# Tuning an antibody against thioredoxin

The starting design is an antibody Fv that sits on bacterial thioredoxin using all three binding loops of its heavy chain (HC) and two from its light chain (LC).

Target: MASVTAVGDDSFEQEVLQSSTPVLIDFWAPWCGPCRAIAPVVQEIAQDYAGKLKVLKMNVDDNPRTPSRYGVRGIPNLIIFHGGQVKEQIVGAVPKAQLVKAIDQVVNGNA

Starting design: VH: QVQLVQSGAEVKKPGASVKVSCKAFGYTFTDFTIHWVRQAPGQGLEWVGWIHPYEDETNYAQKFQGRVTMTRDTSISTAYMELSRLRSDDTAVYYCARRLGPFIQGFIWGQGTMVTVSS VL: DIQMTQSPSSVSASVGDRVTIACRASESIKDFLNWYQQRPGKAPQLLIYAASNLASGVPSRFSGSGSGTDFTLTINSLQPEDFATYYCQQLYKKPLTFGGGTKLEIK

Computed backbone of the complex, before any changes:
Amino acid sequence: MASVTAVGDDSFEQEVLQSSTPVLIDFWAPWCGPCRAIAPVVQEIAQDYAGKLKVLKMNVDDNPRTPSRYGVRGIPNLIIFHGGQVKEQIVGAVPKAQLVKAIDQVVNGNA
Amino acid sequence: QVQLVQSGAEVKKPGASVKVSCKAFGYTFTDFTIHWVRQAPGQGLEWVGWIHPYEDETNYAQKFQGRVTMTRDTSISTAYMELSRLRSDDTAVYYCARRLGPFIQGFIWGQGTMVTVSS
Amino acid sequence: DIQMTQSPSSVSASVGDRVTIACRASESIKDFLNWYQQRPGKAPQLLIYAASNLASGVPSRFSGSGSGTDFTLTINSLQPEDFATYYCQQLYKKPLTFGGGTKLEIK
Repeated sequence: MASVTAVGDDSFEQEVLQSSTPVLIDFWAPWCGPCRAIAPVVQEIAQDYAGKLKVLKMNVDDNPRTPSRYGVRGIPNLIIFHGGQVKEQIVGAVPKAQLVKAIDQVVNGNA
Repeated sequence: QVQLVQSGAEVKKPGASVKVSCKAFGYTFTDFTIHWVRQAPGQGLEWVGWIHPYEDETNYAQKFQGRVTMTRDTSISTAYMELSRLRSDDTAVYYCARRLGPFIQGFIWGQGTMVTVSS
Repeated sequence: DIQMTQSPSSVSASVGDRVTIACRASESIKDFLNWYQQRPGKAPQLLIYAASNLASGVPSRFSGSGSGTDFTLTINSLQPEDFATYYCQQLYKKPLTFGGGTKLEIK
């Protein structure tokens, strides 16, 4: 069963930029109510896209370097990477359908 | 209004262990990481590690790996740092600290706990 | 590990003076640099975060500058309550590391 696993500043290069599959990264923190509200949706996406999309989360409180690099100044913030490049960025809590649309543009564009 | 209150001073012999507590007030304990920093008498500050109480995630400085254990009890909003196999050079004030706020790269500190290791 | 070097280790100055304290990182830390004030017997208190941002409640006579590897804390018009030890800290890479401190003594 696919799950949303944690990534940090020190593992970001290996787990995200060097990934052979597209990566969705959920920038979050426990104090962020909207982040907690979308967490079940992100978990559903991890399950729905198993084998097609790597789904990770990063706690911005403990990992300040990566959010700064990609201009993350507020959360939730979701970024889709493929081939080491940003492909999509979703700012704020949005409905699942909007996330799926963004994911499909990256995942299906590579099929 | 955010406050971190630490347990009292400890005197230990070499080879023993010490467990320092840090109780959080004025915020939701699981919202922020608790860092531990120590300061030997007359010396500078040294980072020991952190614990994130939300998912019980820890990270320790290599120097302390194998001797330090950080835990928490979310029911009483309290973090703990246990240091084992104490030596005289572990004599220090041990501070817990929390991130100041979202996207602010600073800390709110506890009052400190003096741990003295002497034979 | 990123080494943080502070200079000077101590300085004596008079009320009203301008004091500067330097901090150098062994590799670029961009602006992930804090300054703390520690009065005798007390915990450190944040003065400056992200190299140049004044923390809430800190008097405007304090300022920070720099990026990359070289950073400066400046205290304008030194006051008696500024007698303390000052530390820089990088938050760029774990383990988090501090400078050795600068003790400011009032003549």

All structures and binding changes here are computed predictions, unconfirmed by measurement. Numbering is sequential along each chain, and residues without HC or LC belong to thioredoxin.

HC Asp31, HC Phe32, HC Pro102 and HC Phe103 gather around Trp31. HC Tyr54 rests on Trp28 and Pro30, and HC Glu55 forms a salt bridge with Lys57. Both chains hydrogen-bond to Asp62, while LC aromatic rings cover Pro64 and Arg65. Each mutant is compared with its parent, the best design so far.

## The heavy chain around Trp28, Trp31 and Asp62

What does phenylalanine do in place of HC Tyr54? It is expected to hurt, so tyrosine stays. Either ring lies against Trp28 and Pro30. The missing hydroxyl apparently matters, though these contacts do not show why.

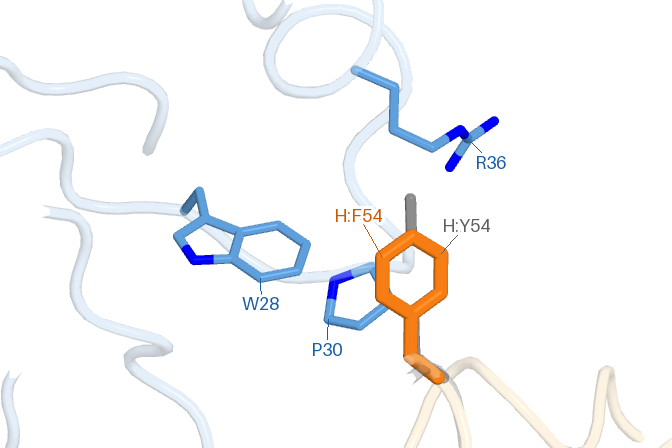
Phenylalanine (orange) in place of HC Tyr54 (gray), with the target's Trp28, Pro30 and Arg36 (blue). Here and below, any dashes link polar atoms that lie close in one sampled model; the text follows the consensus of the predictions, so the two can differ.

How does serine fare in place of HC Thr33? It is predicted to bind better, and this mutant becomes the parent. Serine keeps the hydrogen bond to Asp62 but gives up threonine's additional packing. Perhaps the hydroxyl meets the carboxylate more comfortably without a neighboring methyl group.

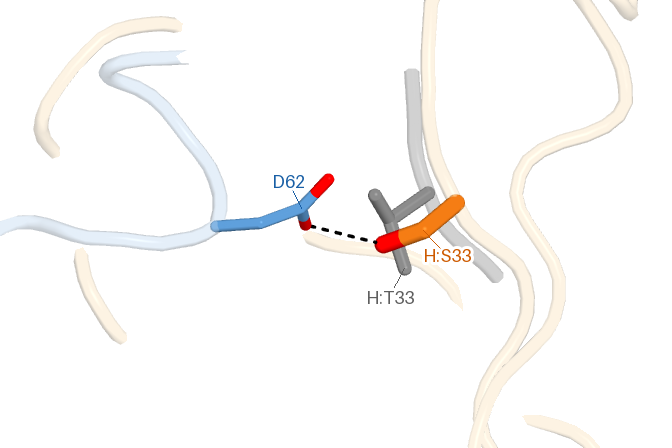
Serine in place of HC Thr33, beside Asp62.

What about isoleucine in place of HC Pro102? The calculation disfavors it, and proline remains. Both residues touch Trp31, so the difference may lie in how proline's ring restrains the loop backbone.

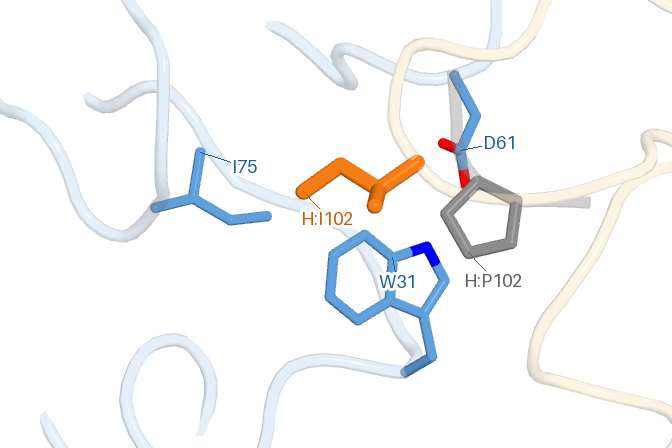
Isoleucine in place of HC Pro102, with Trp31, Asp61 and Ile75.

What happens with glutamine in place of HC Asp31 and tyrosine in place of HC His35? The pair is predicted to be deleterious and is dropped. Glutamine preserves the Trp31 contact, and tyrosine hydrogen-bonds to Asp62, which histidine only grazes. The larger ring may crowd its neighbors, but either mutation could be responsible.

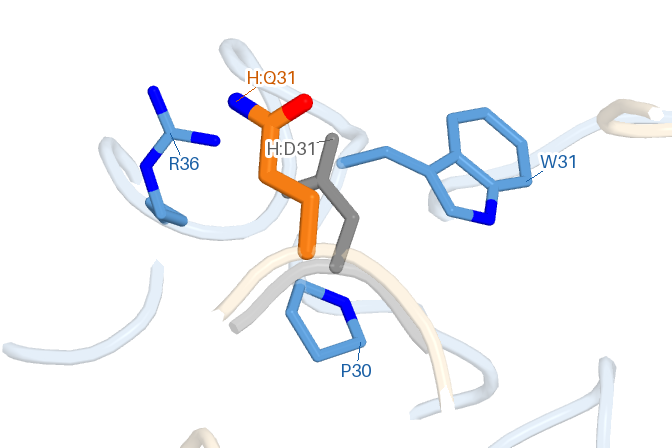
Glutamine in place of HC Asp31, near Pro30, Trp31 and Arg36.

## The stretch from Val60 to Arg65

How does the design respond to methionine in place of LC Phe32 and glutamate in place of LC Lys94? It is predicted to bind far worse, so the parent stands. There, phenylalanine covers Pro64 and Arg65, while LC Lys94 hydrogen-bonds to Asn63, to the Asp62 backbone and, through its own backbone, to Asp10. The mutant cannot be placed reliably. Losing a flat ring and bringing negative charge toward two aspartates are both plausible costs.

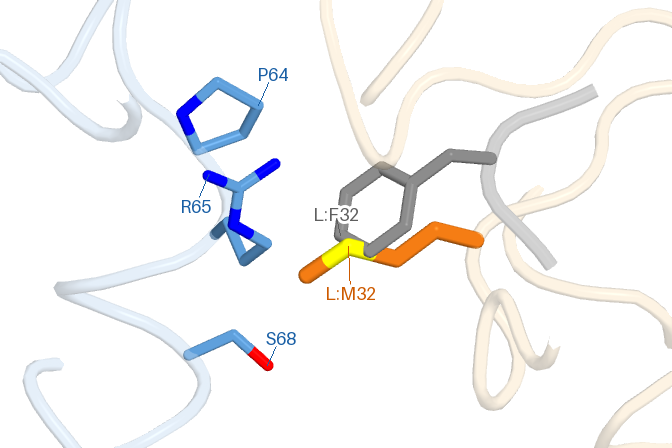
Methionine in place of LC Phe32, with Pro64, Arg65 and Ser68.

What comes of proline in place of HC Phe103? It is favored by the calculation and carried forward. In this parent, phenylalanine leans only on Val60, and proline makes no lasting contact with the target. The contacts do not explain the gain, though a change in loop shape might.

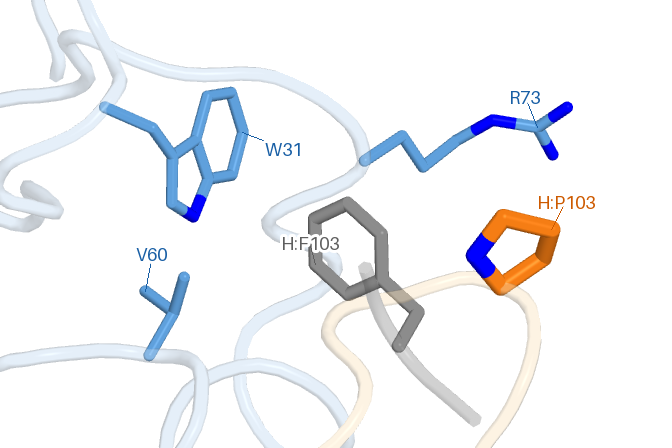
Proline in place of HC Phe103, near Trp31, Val60 and Arg73.

And phenylalanine in place of LC Tyr92? This is predicted to be neutral, and tyrosine is kept. Both residues lie against Arg65 and hydrogen-bond to it through their backbone, so neither interaction needs the hydroxyl.

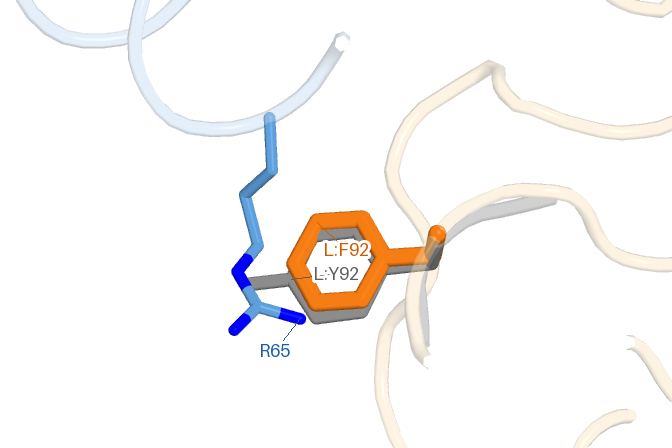
Phenylalanine in place of LC Tyr92, beside Arg65.

What follows from tyrosine in place of HC Phe32 and asparagine in place of LC Leu91? Together they are expected to help, and both join the parent. Tyrosine holds on to Trp31 and also reaches Asp61, a reasonable neighbor for a polar ring tip. Asparagine, like leucine, only brushes Pro64.

Nearby, HC Arg99 settles against Asp61, HC Pro102 meets Val60, and HC Gln105 gains a hydrogen bond to the Val60 backbone, while LC Lys94 loses its bond to Asn63. The third HC loop may be better seated, but neither mutation can take sole credit.

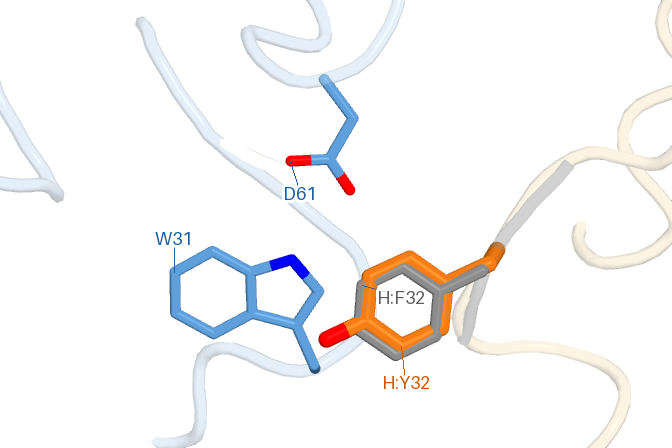
Tyrosine in place of HC Phe32, with Trp31 and Asp61.

## The second and third HC loops and their neighbors

What is the effect of histidine in place of HC Tyr54 and threonine in place of LC Lys93? The calculation strongly disfavors the pair, and neither is kept. Histidine still meets Trp28 and Pro30. Threonine hydrogen-bonds to Arg65, whereas lysine only skims Arg65 and Asp10. However, HC Arg99 loses its packing against Asp61, and LC Lys94 its backbone bond to Asp10. Those losses, or the smaller, more polar ring, may outweigh the new bond.

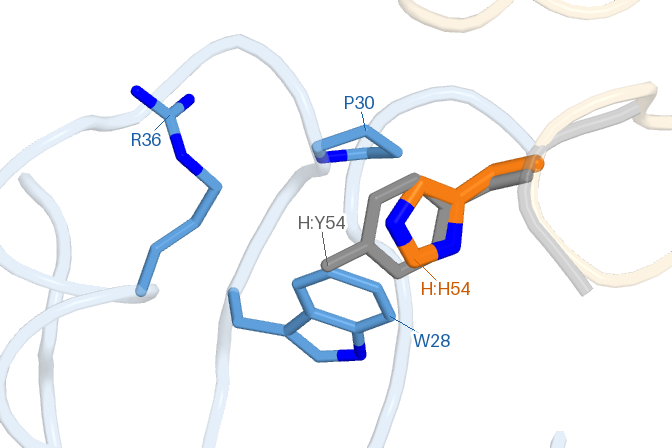
Histidine in place of HC Tyr54, with Trp28, Pro30 and Arg36.

How does proline do in place of HC Gln105? It is predicted to bind worse, so glutamine stays. The hydrogen bond to the Val60 backbone and the contact with Pro64 both disappear, and HC Pro102 shifts from Val60 to Trp31. Proline has neither glutamine's reach nor a hydrogen-bond donor, which probably accounts for the cost.

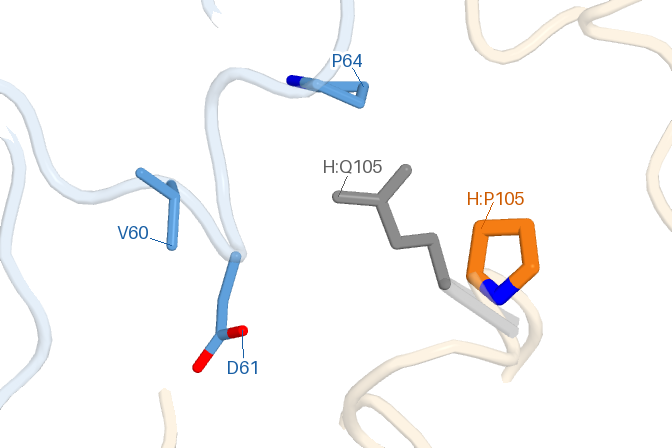
Proline in place of HC Gln105, near Val60, Asp61 and Pro64.

What about aspartate in place of HC Glu55, with isoleucine in place of LC Asn91? This mutant is expected to hurt binding and is set aside. Aspartate, one carbon shorter, scarcely reaches Lys57, and the salt bridge is lost. Isoleucine remains at the fringe of Pro64. LC Lys94 regains its bond to Asn63, but HC Tyr32 leaves Asp61, HC Pro102 leaves Val60, and HC Gln105 loses its Val60 hydrogen bond. Either mutation may contribute.

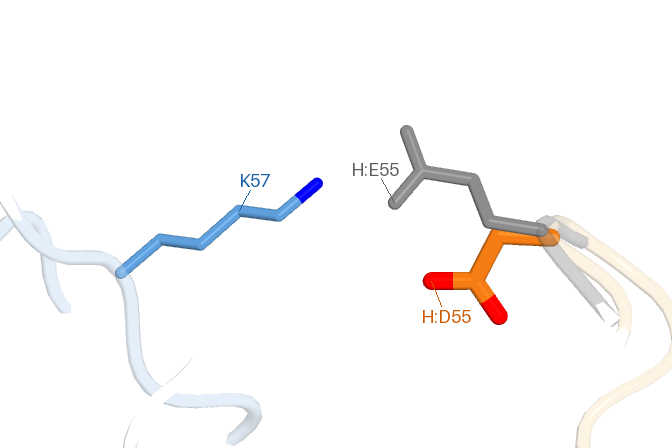
Aspartate in place of HC Glu55, beside Lys57.

What happens with serine in place of HC Asp31 and alanine in place of HC Tyr54? The combination is predicted to be highly deleterious, leaving the parent unchanged. The original residues contact Trp31 and the Trp28–Pro30 patch, respectively, but the mutant has no trustworthy modelled position. Alanine's lone methyl group would probably leave much of that nonpolar patch uncovered.

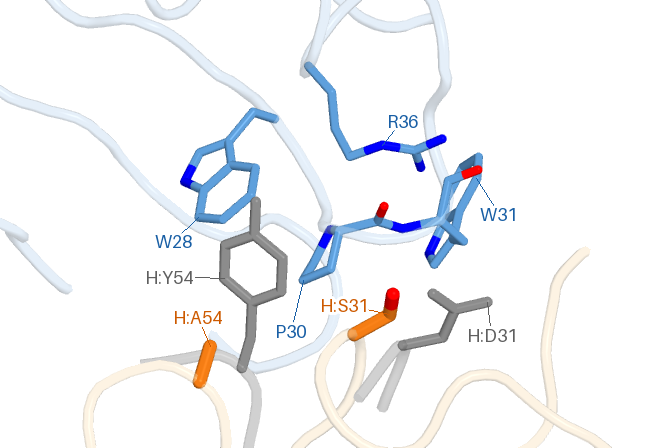
Alanine in place of HC Tyr54 and serine in place of HC Asp31, overlaid on the parent's pose with Trp28, Pro30, Trp31 and Arg36.

How do glutamine in place of HC His52 and phenylalanine in place of HC Pro103 work together? They are predicted to be beneficial and give a new parent. Histidine touches Pro30 and hydrogen-bonds to Asn59, whereas glutamine only grazes these and Asp62. The returning phenylalanine spreads across Trp31, Val60, Arg73 and Gly74. HC Glu55 gains contact with Trp28, HC Pro102 trades Val60 and Asp61 for Trp31, and HC Tyr32 lets go of Asp61.

The ring covers more surface than it did just before proline displaced it, so its value may depend on its surroundings. The gain could equally come from glutamine.

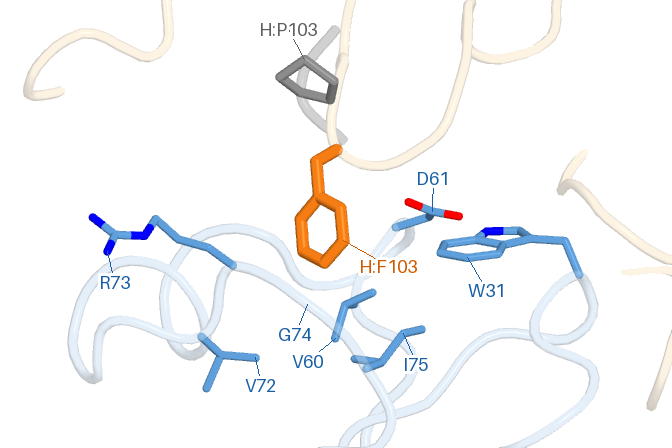
Phenylalanine in place of HC Pro103, with Trp31, Val60, Asp61 and Val72 through Ile75.

## Beside Asn63 and Trp31

What does arginine do in place of LC Lys94? The predicted effect is neutral, and lysine stays. Arginine keeps the hydrogen bond to Asn63 but loses the one to the Asp62 backbone. Positive charge near this acidic surface may matter more than that particular bond.

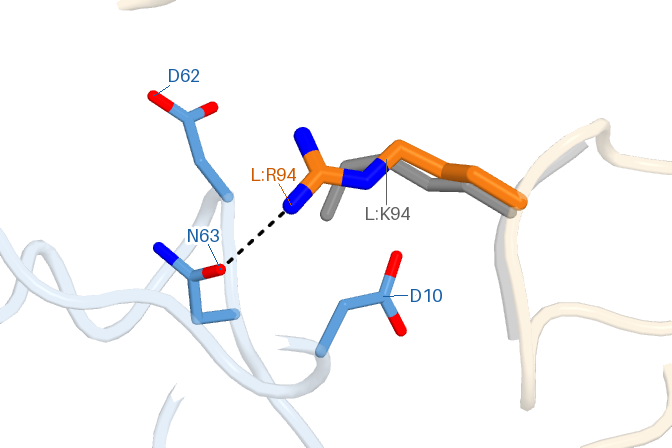
Arginine in place of LC Lys94, with Asp10, Asp62 and Asn63.

And serine in place of HC Asp31, on its own? It is predicted to bind about as well as the parent, which is retained. Serine touches Trp31 as aspartate does. This points to HC Ala54 as the main liability in the earlier pair, although the parent has since changed.

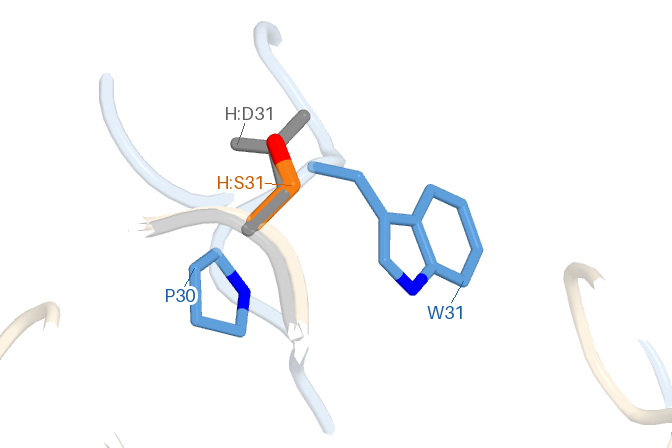
Serine in place of HC Asp31, beside Pro30 and Trp31.

## The whole interface

The best design carries HC Tyr32, HC Ser33, HC Gln52 and LC Asn91, with HC Phe103 restored. It is predicted to bind far better than the start, and its interface is modelled with confidence.

Final design: VH: QVQLVQSGAEVKKPGASVKVSCKAFGYTFTDYSIHWVRQAPGQGLEWVGWIQPYEDETNYAQKFQGRVTMTRDTSISTAYMELSRLRSDDTAVYYCARRLGPFIQGFIWGQGTMVTVSS VL: DIQMTQSPSSVSASVGDRVTIACRASESIKDFLNWYQQRPGKAPQLLIYAASNLASGVPSRFSGSGSGTDFTLTINSLQPEDFATYYCQQNYKKPLTFGGGTKLEIK

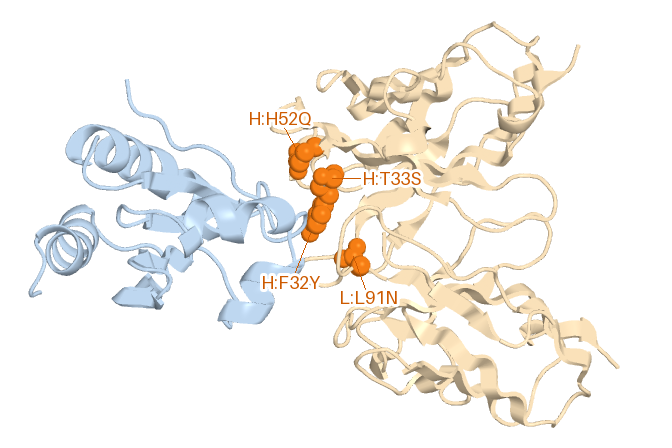
The final complex, with thioredoxin in pale blue, the antibody in pale orange and side chains that differ from the start as orange spheres.

The predictions favor aromatic cover for thioredoxin's exposed surfaces: HC Tyr54 on Trp28 and Pro30, HC Tyr32 on Trp31, and LC Phe32 and LC Tyr92 around Arg65. HC Pro102 suits the loop beside Trp31, while the choice at HC position 103 appears to depend on context.

Polar partners seem to need the right reach: a small hydroxyl at HC position 33 for Asp62, glutamate at HC position 55 for Lys57, glutamine at HC position 105 near Pro64, and a positive side chain at LC position 94. The calculations tolerate serine at HC position 31 and phenylalanine at LC position 92. They disfavor every tested replacement of HC Tyr54 and, on evidence from paired mutations only, argue against shortening HC Glu55, enlarging HC His35, removing the LC Phe32 ring or reversing the charge of LC Lys94.